# Reading the interface of a minibinder against an ethanolamine utilization protein

The starting design is a 70-residue minibinder with three helices, modelled against an ethanolamine utilization protein from Oceanirhabdus. Its first two helices lie along the target's N-terminal helix, while its second and third reach a neighbouring patch.

Target sequence: MDMEKLVNDITEEVMIRVKELPNQVNIDLQRILVAASNESEMYKSILNKLDTFPREIDSLENLNQDLDCYEDIILCGLDNRELANLALGVECGQKEHIAIKGILKGKRIFLIEEGIEYRQYQNTANKVFFSMYMEYERKLISYGITLVKKENILKVLNNKNDCSALQCGCVLELQNELKDLEEGTSIFDFTDKKLVSEADLKKMFKSGIESIKIRKRTVVTPLAKDFIRTNHMNVSRIE

Starting binder: SFSGYSREEIKEMFLERIEKYVEAGELDEKKMKAFYYVTEEYLKDIDPELAEIAAEAAQEMLEELKRRSQ

The predicted pose of the binder on its target:
Amino acid sequence: MDMEKLVNDITEEVMIRVKELPNQVNIDLQRILVAASNESEMYKSILNKLDTFPREIDSLENLNQDLDCYEDIILCGLDNRELANLALGVECGQKEHIAIKGILKGKRIFLIEEGIEYRQYQNTANKVFFSMYMEYERKLISYGITLVKKENILKVLNNKNDCSALQCGCVLELQNELKDLEEGTSIFDFTDKKLVSEADLKKMFKSGIESIKIRKRTVVTPLAKDFIRTNHMNVSRIE
Amino acid sequence: SFSGYSREEIKEMFLERIEKYVEAGELDEKKMKAFYYVTEEYLKDIDPELAEIAAEAAQEMLEELKRRSQ
């Protein structure tokens, strides 16, 4: 294989796709907010990880208060008060305000694990009290906040995922929820049906069931497909 | 490994090709950002290592274009 020809063909194909993009490219309008002072060591460390990232980066000193220009918000850690307030939905400080507005506006929010204060006391704190902060952290995950190690921040920012999984929590939280569904919440079994309609799904969804099992041959009506997509239902096809 | 080419050799091939588009006026700073994201979308599932190399080349060109605009 001629590598130079491969590079040329790839570059040409990329250029074709670039020319197909709308005139107003969302990429140019979407900045990243790193919710930290630009003087903090965590901010500087994150900025070093992002030094080749093509989007512009704001700090707490130059943020846009309405947050609409940010698709991605990075929390460079949370102290014990901030974690508790955010978990309870209390807008006491600037980080909580940003995170809460971000959640309400459907922004991607990443929390740098290395900056979570209570975790450093794992070996010294009263276990019940430590567990209270762990539950606050779990609430943040359930709100759609993604916990990420500092070394992985560039990778997760580059990952495009516009499904509701990001809004409902991280991949690990969804896996835990699926495990709980298998043990404590019904997955509705449609494997003995040849056809699944929107009406079938509405009844089940109204009951709180968001997962179904169907056979590979089961026909799902167009309206049912739209309902599944719109409501982010899980579908398992088995033989 | 790519048929005996080093990672850096392949990156330089991408840089050379990208630069030709810049010289032709088909890529500017704004479009270079789009090039970066399309590169990740197009190549990520085909060849992740090649996608990383192409993205690095695009990032280097974007930094150069930002510098020229100053």
């Amino acid at each position: 294989m001629d590598m130079e020809k491969l590079v040329n063909d790839i570059t040409e194909e990329v250029m074709i796709r670039v020319k197909e993009l709308p005139n107003q490219v969302n990429i140019d309008l979407q900045r990243i907010l790193v919710a930290a002072s630009n003087e903090s060591e965590m901010y500087k460390s994150i900025l070093n990880k992002l030094d080749t990232f093509p989007r512009e980066i704001d700090s707490l000193e130059n943020l846009n208060q309405d947050l609409d220009c940010y698709e991605d918000i990075i929390l460079c850690g949370l102290d014990n008060r901030e974690l508790a307030n955010l978990a309870l939905g209390v807008e006491c400080g600037q980080k909580e305000h940003i995170a809460i507005k971000g959640i309400l506006k459907g922004k991607r929010i990443f929390l740098i694990e290395e900056g979570i204060e209570y975790r450093q006391y794992q070996n010294t704190a009263n276990k019940v009290f430590f567990s209270m902060y762990m539950e606050y952290e779990r609430k943040l995950i359930s709100y759609g906040i993604t916990l990420v190690k500092k070394e992985n921040i560039l990778k997760v920012l580059n990952n495009k995922n516009d499904c509701s999984a990001l809004q409902c929590g991280c991949v690990l939280e969804l896996q835990n929820e699926l495990k709980d569904l298998e043990e404590g919440t019904s997955i509705f079994d449609f494997t003995d049906k040849k056809l699944v309609s929107e009406a079938d799904l509405k009844k089940m969804f109204k009951s709180g069931i968001e997962s179904i099992k169907i056979r590979k041959r089961t026909v799902v009506t167009p309206l049912a497909k739209d309902f599944i997509r719109t409501n982010h239902m899980n579908v398992s096809r088995i033989e | 490994s790519f048929s005996g080419y080093s990672r850096e050799e392949i990156k330089e091939m991408f840089l050379e090709r990208i630069e030709k588009y810049v010289e032709a006026g088909e890529l500017d700073e704004k479009k270079m950002k789009a090039f970066y994201y399309v590169t990740e979308e197009y190549l990520k599932d085909i060849d992740p290592e090649l996608a990383e190399i192409a993205a690095e080349a695009a990032q280097e060109m974007l930094e150069e274009l930002k510098r020229r605009s100053q």

Nothing here has been made or tested, so all structures and binding effects are computed. Each variant is compared with the parent sequence, the best design so far, and its mutations are kept only where stated. Residues belong to the binder unless labelled as the target's.

## Along the target's N-terminal helix

Variant 1 is F14A/Y21H/F35L. In the parent, F14 rests against target V7 and I10, Y21 against target T11 and M15, and F35 against target T11, V14, M15 and V18. Predicted binding is greatly diminished, and the model cannot place the binder reliably. Shrinking three aromatic side chains at once probably removes too much of the surface that covers this helix.

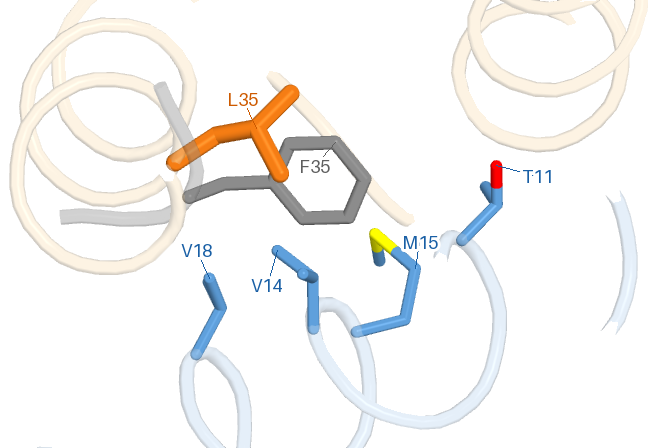
F35L beside target T11, V14, M15 and V18, with the old side chain gray, the new one orange and target residues blue. Each close-up shows one of several predicted models, with close polar atoms joined by dashes; the text counts only contacts that most of the models share.

Variant 2 is F2Y/Y36K. F2 touches target M3, while Y36 lies against target P54 and hydrogen bonds to target N158. The predicted outcome is no real change in affinity. Y2 still meets target M3, K36 finds no steady partner, and the binder shifts. That rearrangement may offset what the tyrosine provided.

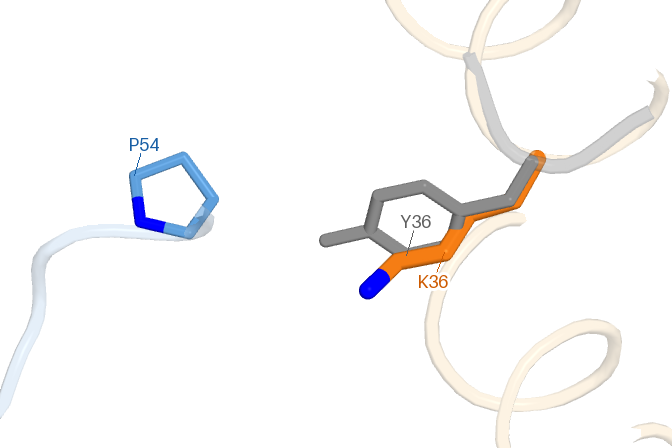
Y36K near target P54, with the old binder laid onto the new pose.

Variant 3, F35Y/E63A, changes the ring over target T11, V14, M15 and V18, and a glutamate that grazes target D51 and T52. The pair raises predicted affinity and becomes the parent sequence. Y35 keeps the same neighbours, A63 settles against target T52, and Q59 gains a hydrogen bond to target N158. Removing a negative charge near target D51 could help, as could a hydroxyl near target T11, but the two mutations cannot be separated here.

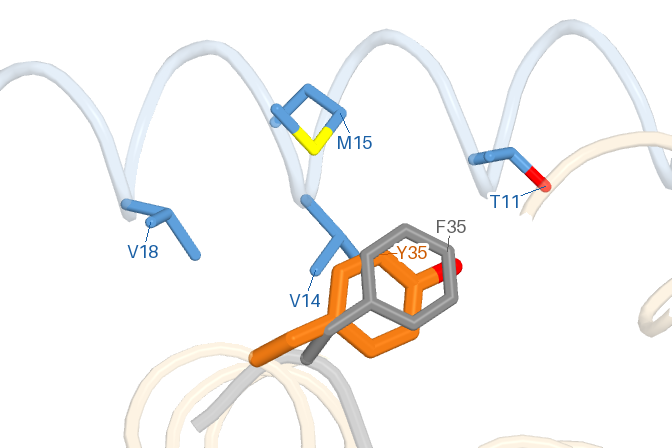
F35Y with target T11, V14, M15 and V18.

In variant 4, R17N/E29V/A55L, the arginine hydrogen bonds to target N8 and leans on target N8 and T11. Neither E29 nor A55 has a steady target contact. Modelled binding is essentially unaffected. N17 keeps the hydrogen bond and the contact with target T11, so a short amide seems able to do this job. V29 and L55 engage nothing, while Y42 gains target I10 and Y35 loses target V18.

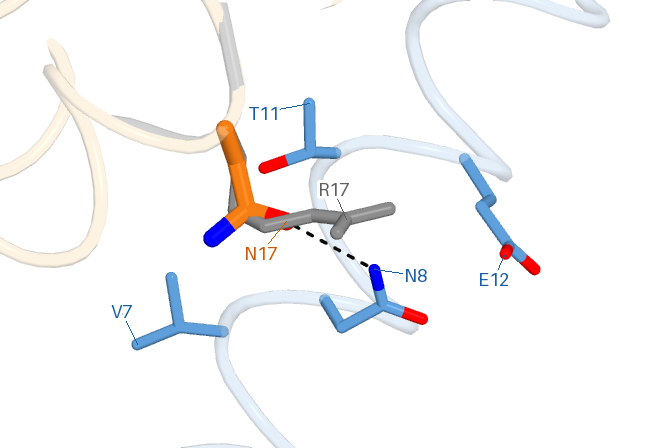
R17N with target V7, N8, T11 and E12.

## Helix 3 and the patch around target P54

Variant 5 is E26F/Y37S/Q59M. E26 forms a salt bridge with target K19, and Y37 covers target I27 and L29. Q59 sits against target F53 and P54 and hydrogen bonds to target N158. The predicted outcome is a loss of affinity. F26 and M59 offer only nonpolar contact where there were polar bonds, and S37 scarcely reaches the tyrosine's partners. K33 picks up target L29, which apparently does not make up for those losses.

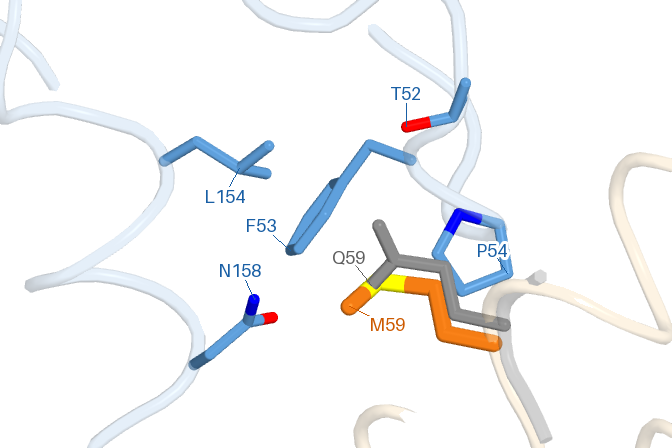
Q59M with target T52, F53, P54, L154 and N158.

Variant 6, A51M/A55L, enlarges two alanines that have no steady hold on the target. It leaves predicted affinity about where it was. M51 reaches target K160, L55 brushes target N158, and Q59 gains target L154. K33 moves onto target P54 as Q59 and L62 leave it, so contacts seem to be redistributed with little net benefit.

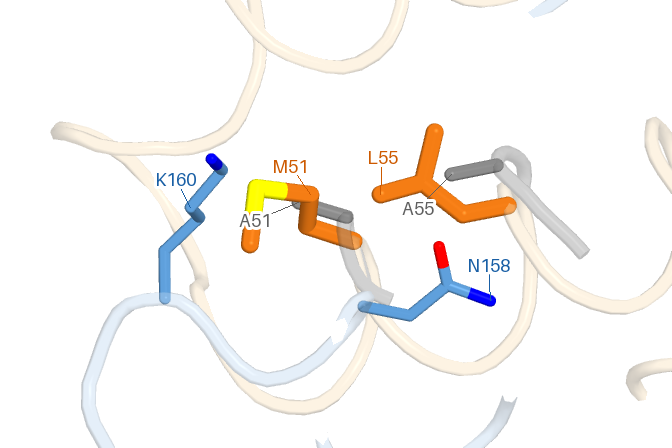
A51M/A55L beside target N158 and K160.

Variant 7, Q59M/L62F, replaces the glutamine that contacts target F53, P54 and N158, and the leucine next to target P54. Computed binding is largely unaffected. M59 adds target L154, and F62 spreads across target T52, F53 and P54. K33 reaches target P54 and forms a salt bridge with target E56, and Y36 gains target F53. These gains may be balanced by the loss of Q59's hydrogen bond and of Y37's contact with target I27.

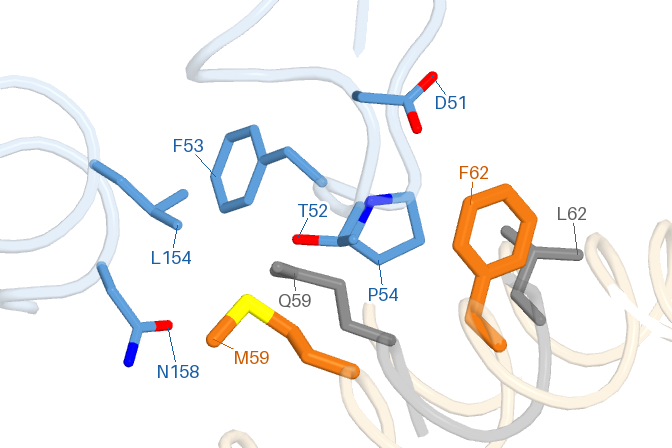
Q59M/L62F with target D51, T52, F53, P54, L154 and N158.

Variant 8 is E26R/Y35A/Q59N. It alters the salt bridge to target K19, the ring covering target T11 through V18, and the glutamine bonded to target N158. The predicted outcome is a large loss of affinity, with no dependable bound structure. Alanine cannot fill a tyrosine's space, arginine would repel target K19, and asparagine has less reach than glutamine. Any of these could contribute.

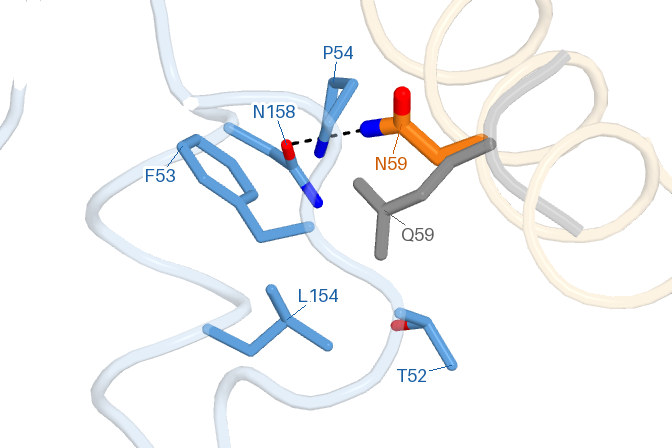
Q59N with target T52, F53, P54, L154 and N158.

## The hydrophobic centre and its edges

Variant 9 is F14M/V38I/K66E. F14 lies on target V7 and I10, V38 fits against target V14, R17 and V18, and K66 has no steady partner. The combination sharply lowers predicted affinity and leaves the binder's placement uncertain. Although the first two swaps look conservative, methionine lacks a flat ring and isoleucine may crowd a snug site. K66E also reverses a charge, so the cause stays open.

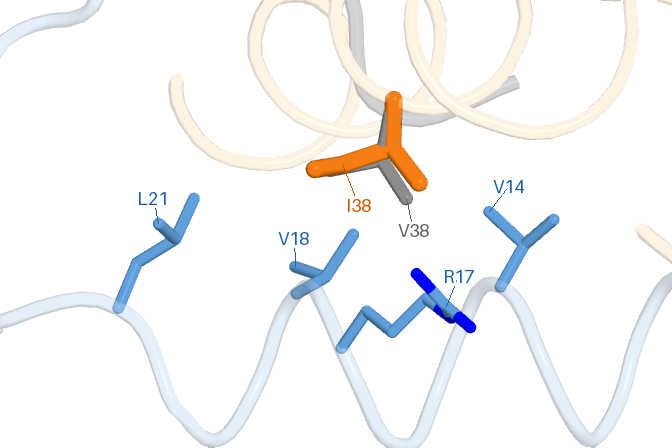
V38I with target V14, R17, V18 and L21, the variant laid onto the earlier design's pose.

In variant 10, E26A/K31Q/L43F, the original residues pair with target K19, graze target V18 and rest on target I10, respectively. Predicted binding is diminished. A26 loses the salt bridge and only skims target M15, while Q31 behaves much like the lysine. F43 contacts target E13 and V14 in place of I10, and Y42 loses target E13. Both the missing charge and the displaced packing are plausible costs.

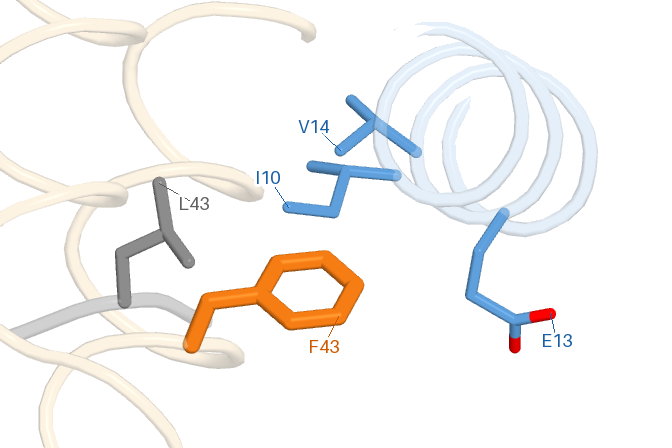
L43F with target I10, E13 and V14.

Variant 11 is F14L/E26I/Y35F, affecting the ring on target V7 and I10, the salt bridge to target K19, and the ring on target T11 through V18. The predicted outcome is a steep drop in affinity, and no reliable pose emerges. Phenylalanine at 35 is compatible with the starting interface, which directs suspicion toward the other two mutations without settling the matter.

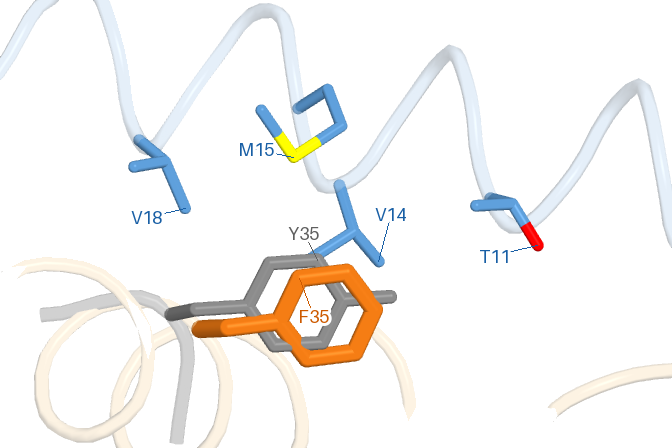
Y35F with target T11, V14, M15 and V18.

## Polar contacts around the rim

Variant 12, E40R/Q59A, replaces a glutamate that forms salt bridges with target R55 and K160, and the glutamine on target F53, P54 and N158. It keeps predicted affinity roughly unchanged. The binder shifts, with R40 just reaching target N158, A63's neighbour A59 meeting target T52, and T39 gaining target V14. The contacts do not really explain why losing those polar bonds costs so little.

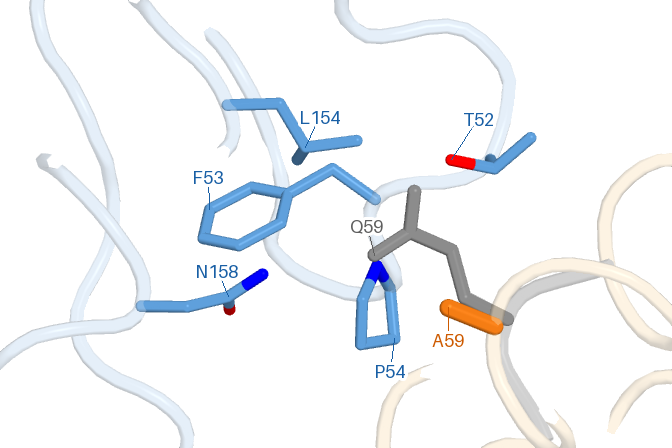
Q59A with target T52, F53, P54, L154 and N158.

Variant 13 is R17Q/A34E/L62Y. R17 contacts target N8 and T11, A34 lightly touches target V18, L21 and I27, and L62 meets target P54. Modelled binding is much the same. Q17 keeps its neighbours but not the hydrogen bond to target N8, and E34 leans on target L21. Y62 spans target T52, F53 and P54, accompanied by the same K33 and Y36 gains and Y37 loss seen with F62. A better fit at this patch may be cancelled by the other changes.

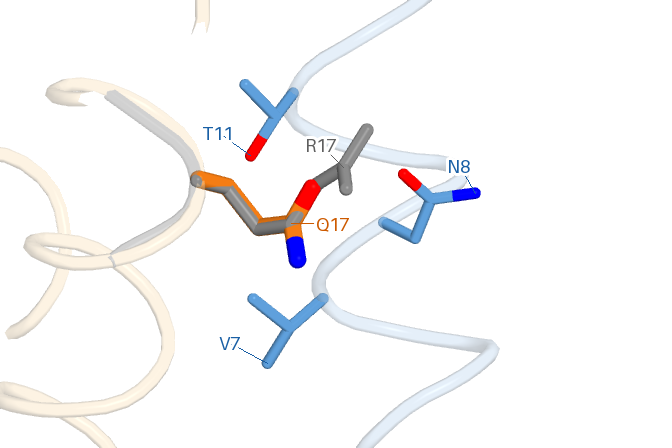
R17Q with target V7, N8 and T11, the old binder laid onto the new pose.

Variant 14 is Y5I/E26F/Y36T. Y5 touches target M3, E26 pairs with target K19, and Y36 lies on target P54. The predicted outcome is a loss of affinity. I5 holds its contact, but F26 only brushes target M15 and K19, and T36 has no steady partner. E40 also loses target R55, and Q59 loses target P54 and N158. Since variant 2 tolerates losing Y36, the missing salt bridge at 26 is a likelier suspect, though the wider loosening may matter too.

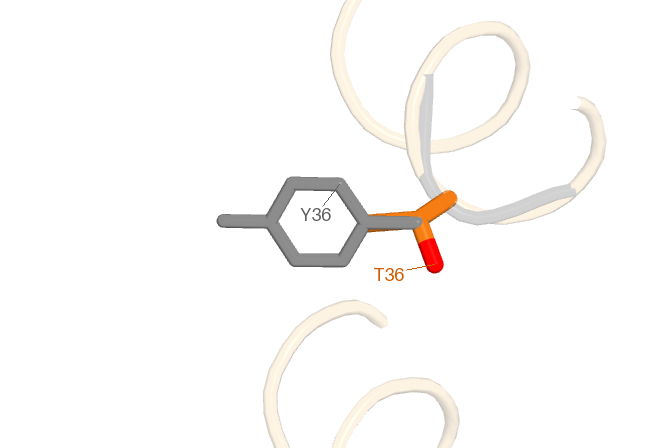
Y36T, with the old binder laid onto the new pose and no target residue close enough to draw.

## Across both faces of the site

Variant 15 is M13E/Y35W/L43Q. M13 covers target M3, E4 and V7, Y35 covers target T11, V14, M15 and V18, and L43 meets target I10. The set lowers predicted affinity. E13 puts a negative charge near target E4, W35 misses target V18, and Q43 leaves target I10 for K160. R17 also loses its hydrogen bond to target N8. New contacts, including a salt bridge from D45 to target R17, apparently cannot compensate for the repulsion and poorer nonpolar coverage.

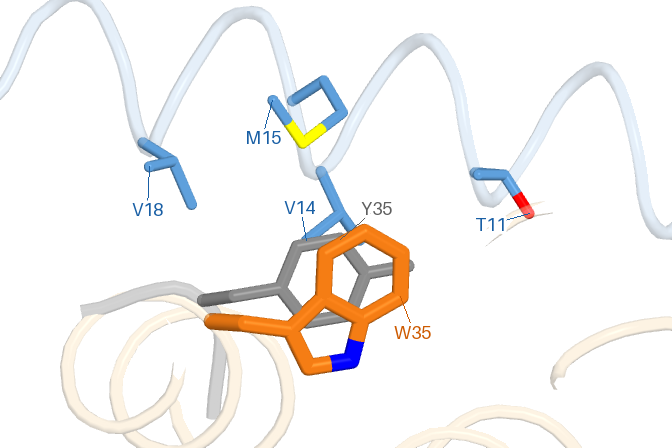
Y35W with target T11, V14, M15 and V18.

Variant 16 is R17N/A55L/L62Y. In the parent, R17 contacts target N8 and T11, A55 has no steady partner, and L62 touches target P54. Predicted binding is greatly enhanced, and this becomes the parent sequence.

N17 preserves the hydrogen bond to target N8, L55 lies against target N158 and K160, and Y62 covers target T52, F53 and P54. K33 again engages target P54 and E56, and Y36 gains target F53, although Y37 loses target I27 and Q59 its bond to target N158. Each mutation has already appeared in a variant with no predicted gain. The benefit therefore seems to depend on the combination, perhaps because L55 and Y62 fill adjoining surfaces while N17 maintains the hold on the helix.

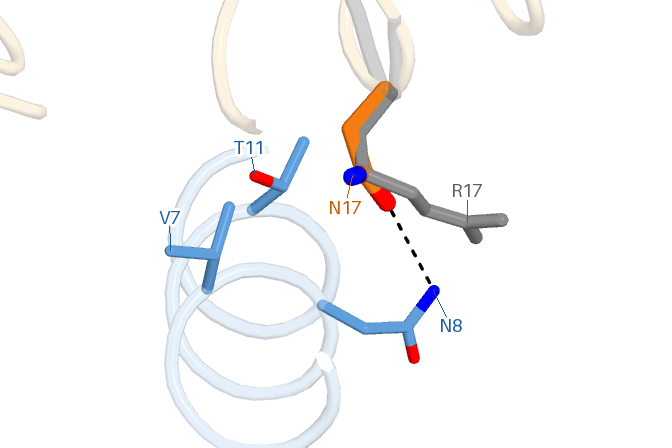
R17N with target V7, N8 and T11, the old binder laid onto the new pose.

Variant 17 is M13F/T39L/Y62L. M13 lies against target M3, E4 and V7, T39 grazes target V14, and Y62 spans target T52 through P54. The predicted outcome is a large loss of affinity. F13 keeps the same partners and L39 makes fuller contact with target V14, but L62 reaches only target P54. K33 loses target P54 and E56, and Y36 loses target F53. This suggests that the ring at 62 supports that network, though added bulk at 13 or 39 could also hurt.

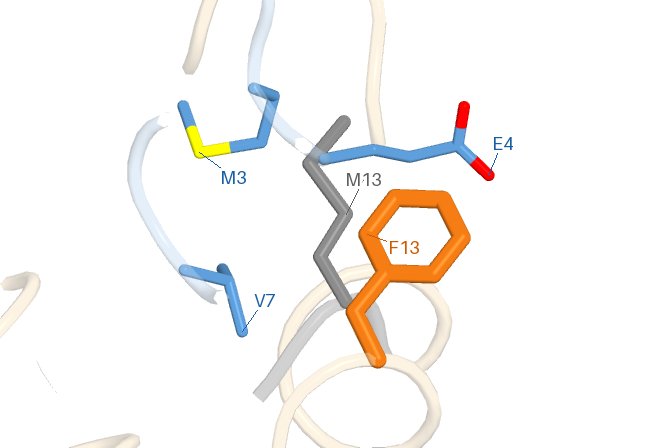
M13F with target M3, E4 and V7.

Variant 18 is K30N/L50F/Q59L. K30 brushes target Q24 and L50 rests on target I10. Q59 now hydrogen bonds to the backbone of target T52, alongside target F53 and P54. The mutations strongly lower predicted affinity. N30 has no steady contact, F50 extends to target M3 and L6, and L59 keeps its neighbours but cannot make the hydrogen bond. E52 loses target N159, while L55 and E56 lose target N158, so the larger ring may be levering helix 3 away.

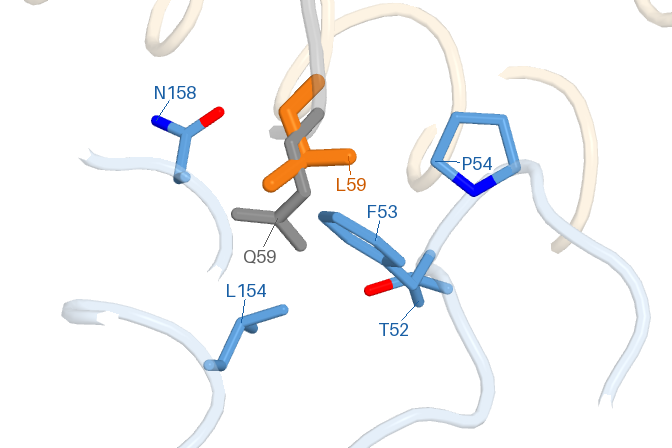
Q59L with target T52, F53, P54, L154 and N158.

## What the predictions favor for this target

The best design is variant 16, which carries R17N/F35Y/A55L/L62Y/E63A. It has a confidently modelled interface and is predicted to bind far better than the starting design.

Final binder: SFSGYSREEIKEMFLENIEKYVEAGELDEKKMKAYYYVTEEYLKDIDPELAEIALEAAQEMYAELKRRSQ

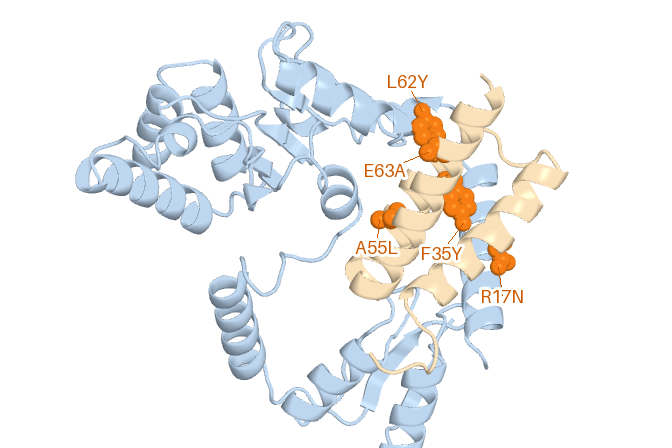
The whole final complex, with the target pale blue, the binder pale orange and side chains that differ from the start shown as orange spheres.

No mutation is tested alone, so these preferences are inferred from combinations. Along the target's N-terminal helix, the predictions favor a continuous nonpolar surface: F14 over target V7 and I10, Y35 over target T11 through V18, and M13, V38, L43 and L50 around them. Polar partners suit the edges, with N17 bonded to target N8 and E26 paired with target K19. Every variant that replaces F14 or E26 is predicted to bind less well.

At the patch around target P54, the predictions favor an aromatic ring at 62 together with leucine at 55, against target N158 and K160. A small residue suits position 63, K33 supplies a partner for target E56, and Q59 bonds to the backbone of target T52. Positions 36, 40 and 59 tolerate change in some earlier backgrounds.

The changes to avoid, going by these models, are shrinking the rings at 14, 35 or 62, dropping the negative charge at 26, and placing an acid near target E4. Extra bulk in the hydrophobic centre also deserves caution, since it can add local contacts while predicted affinity falls.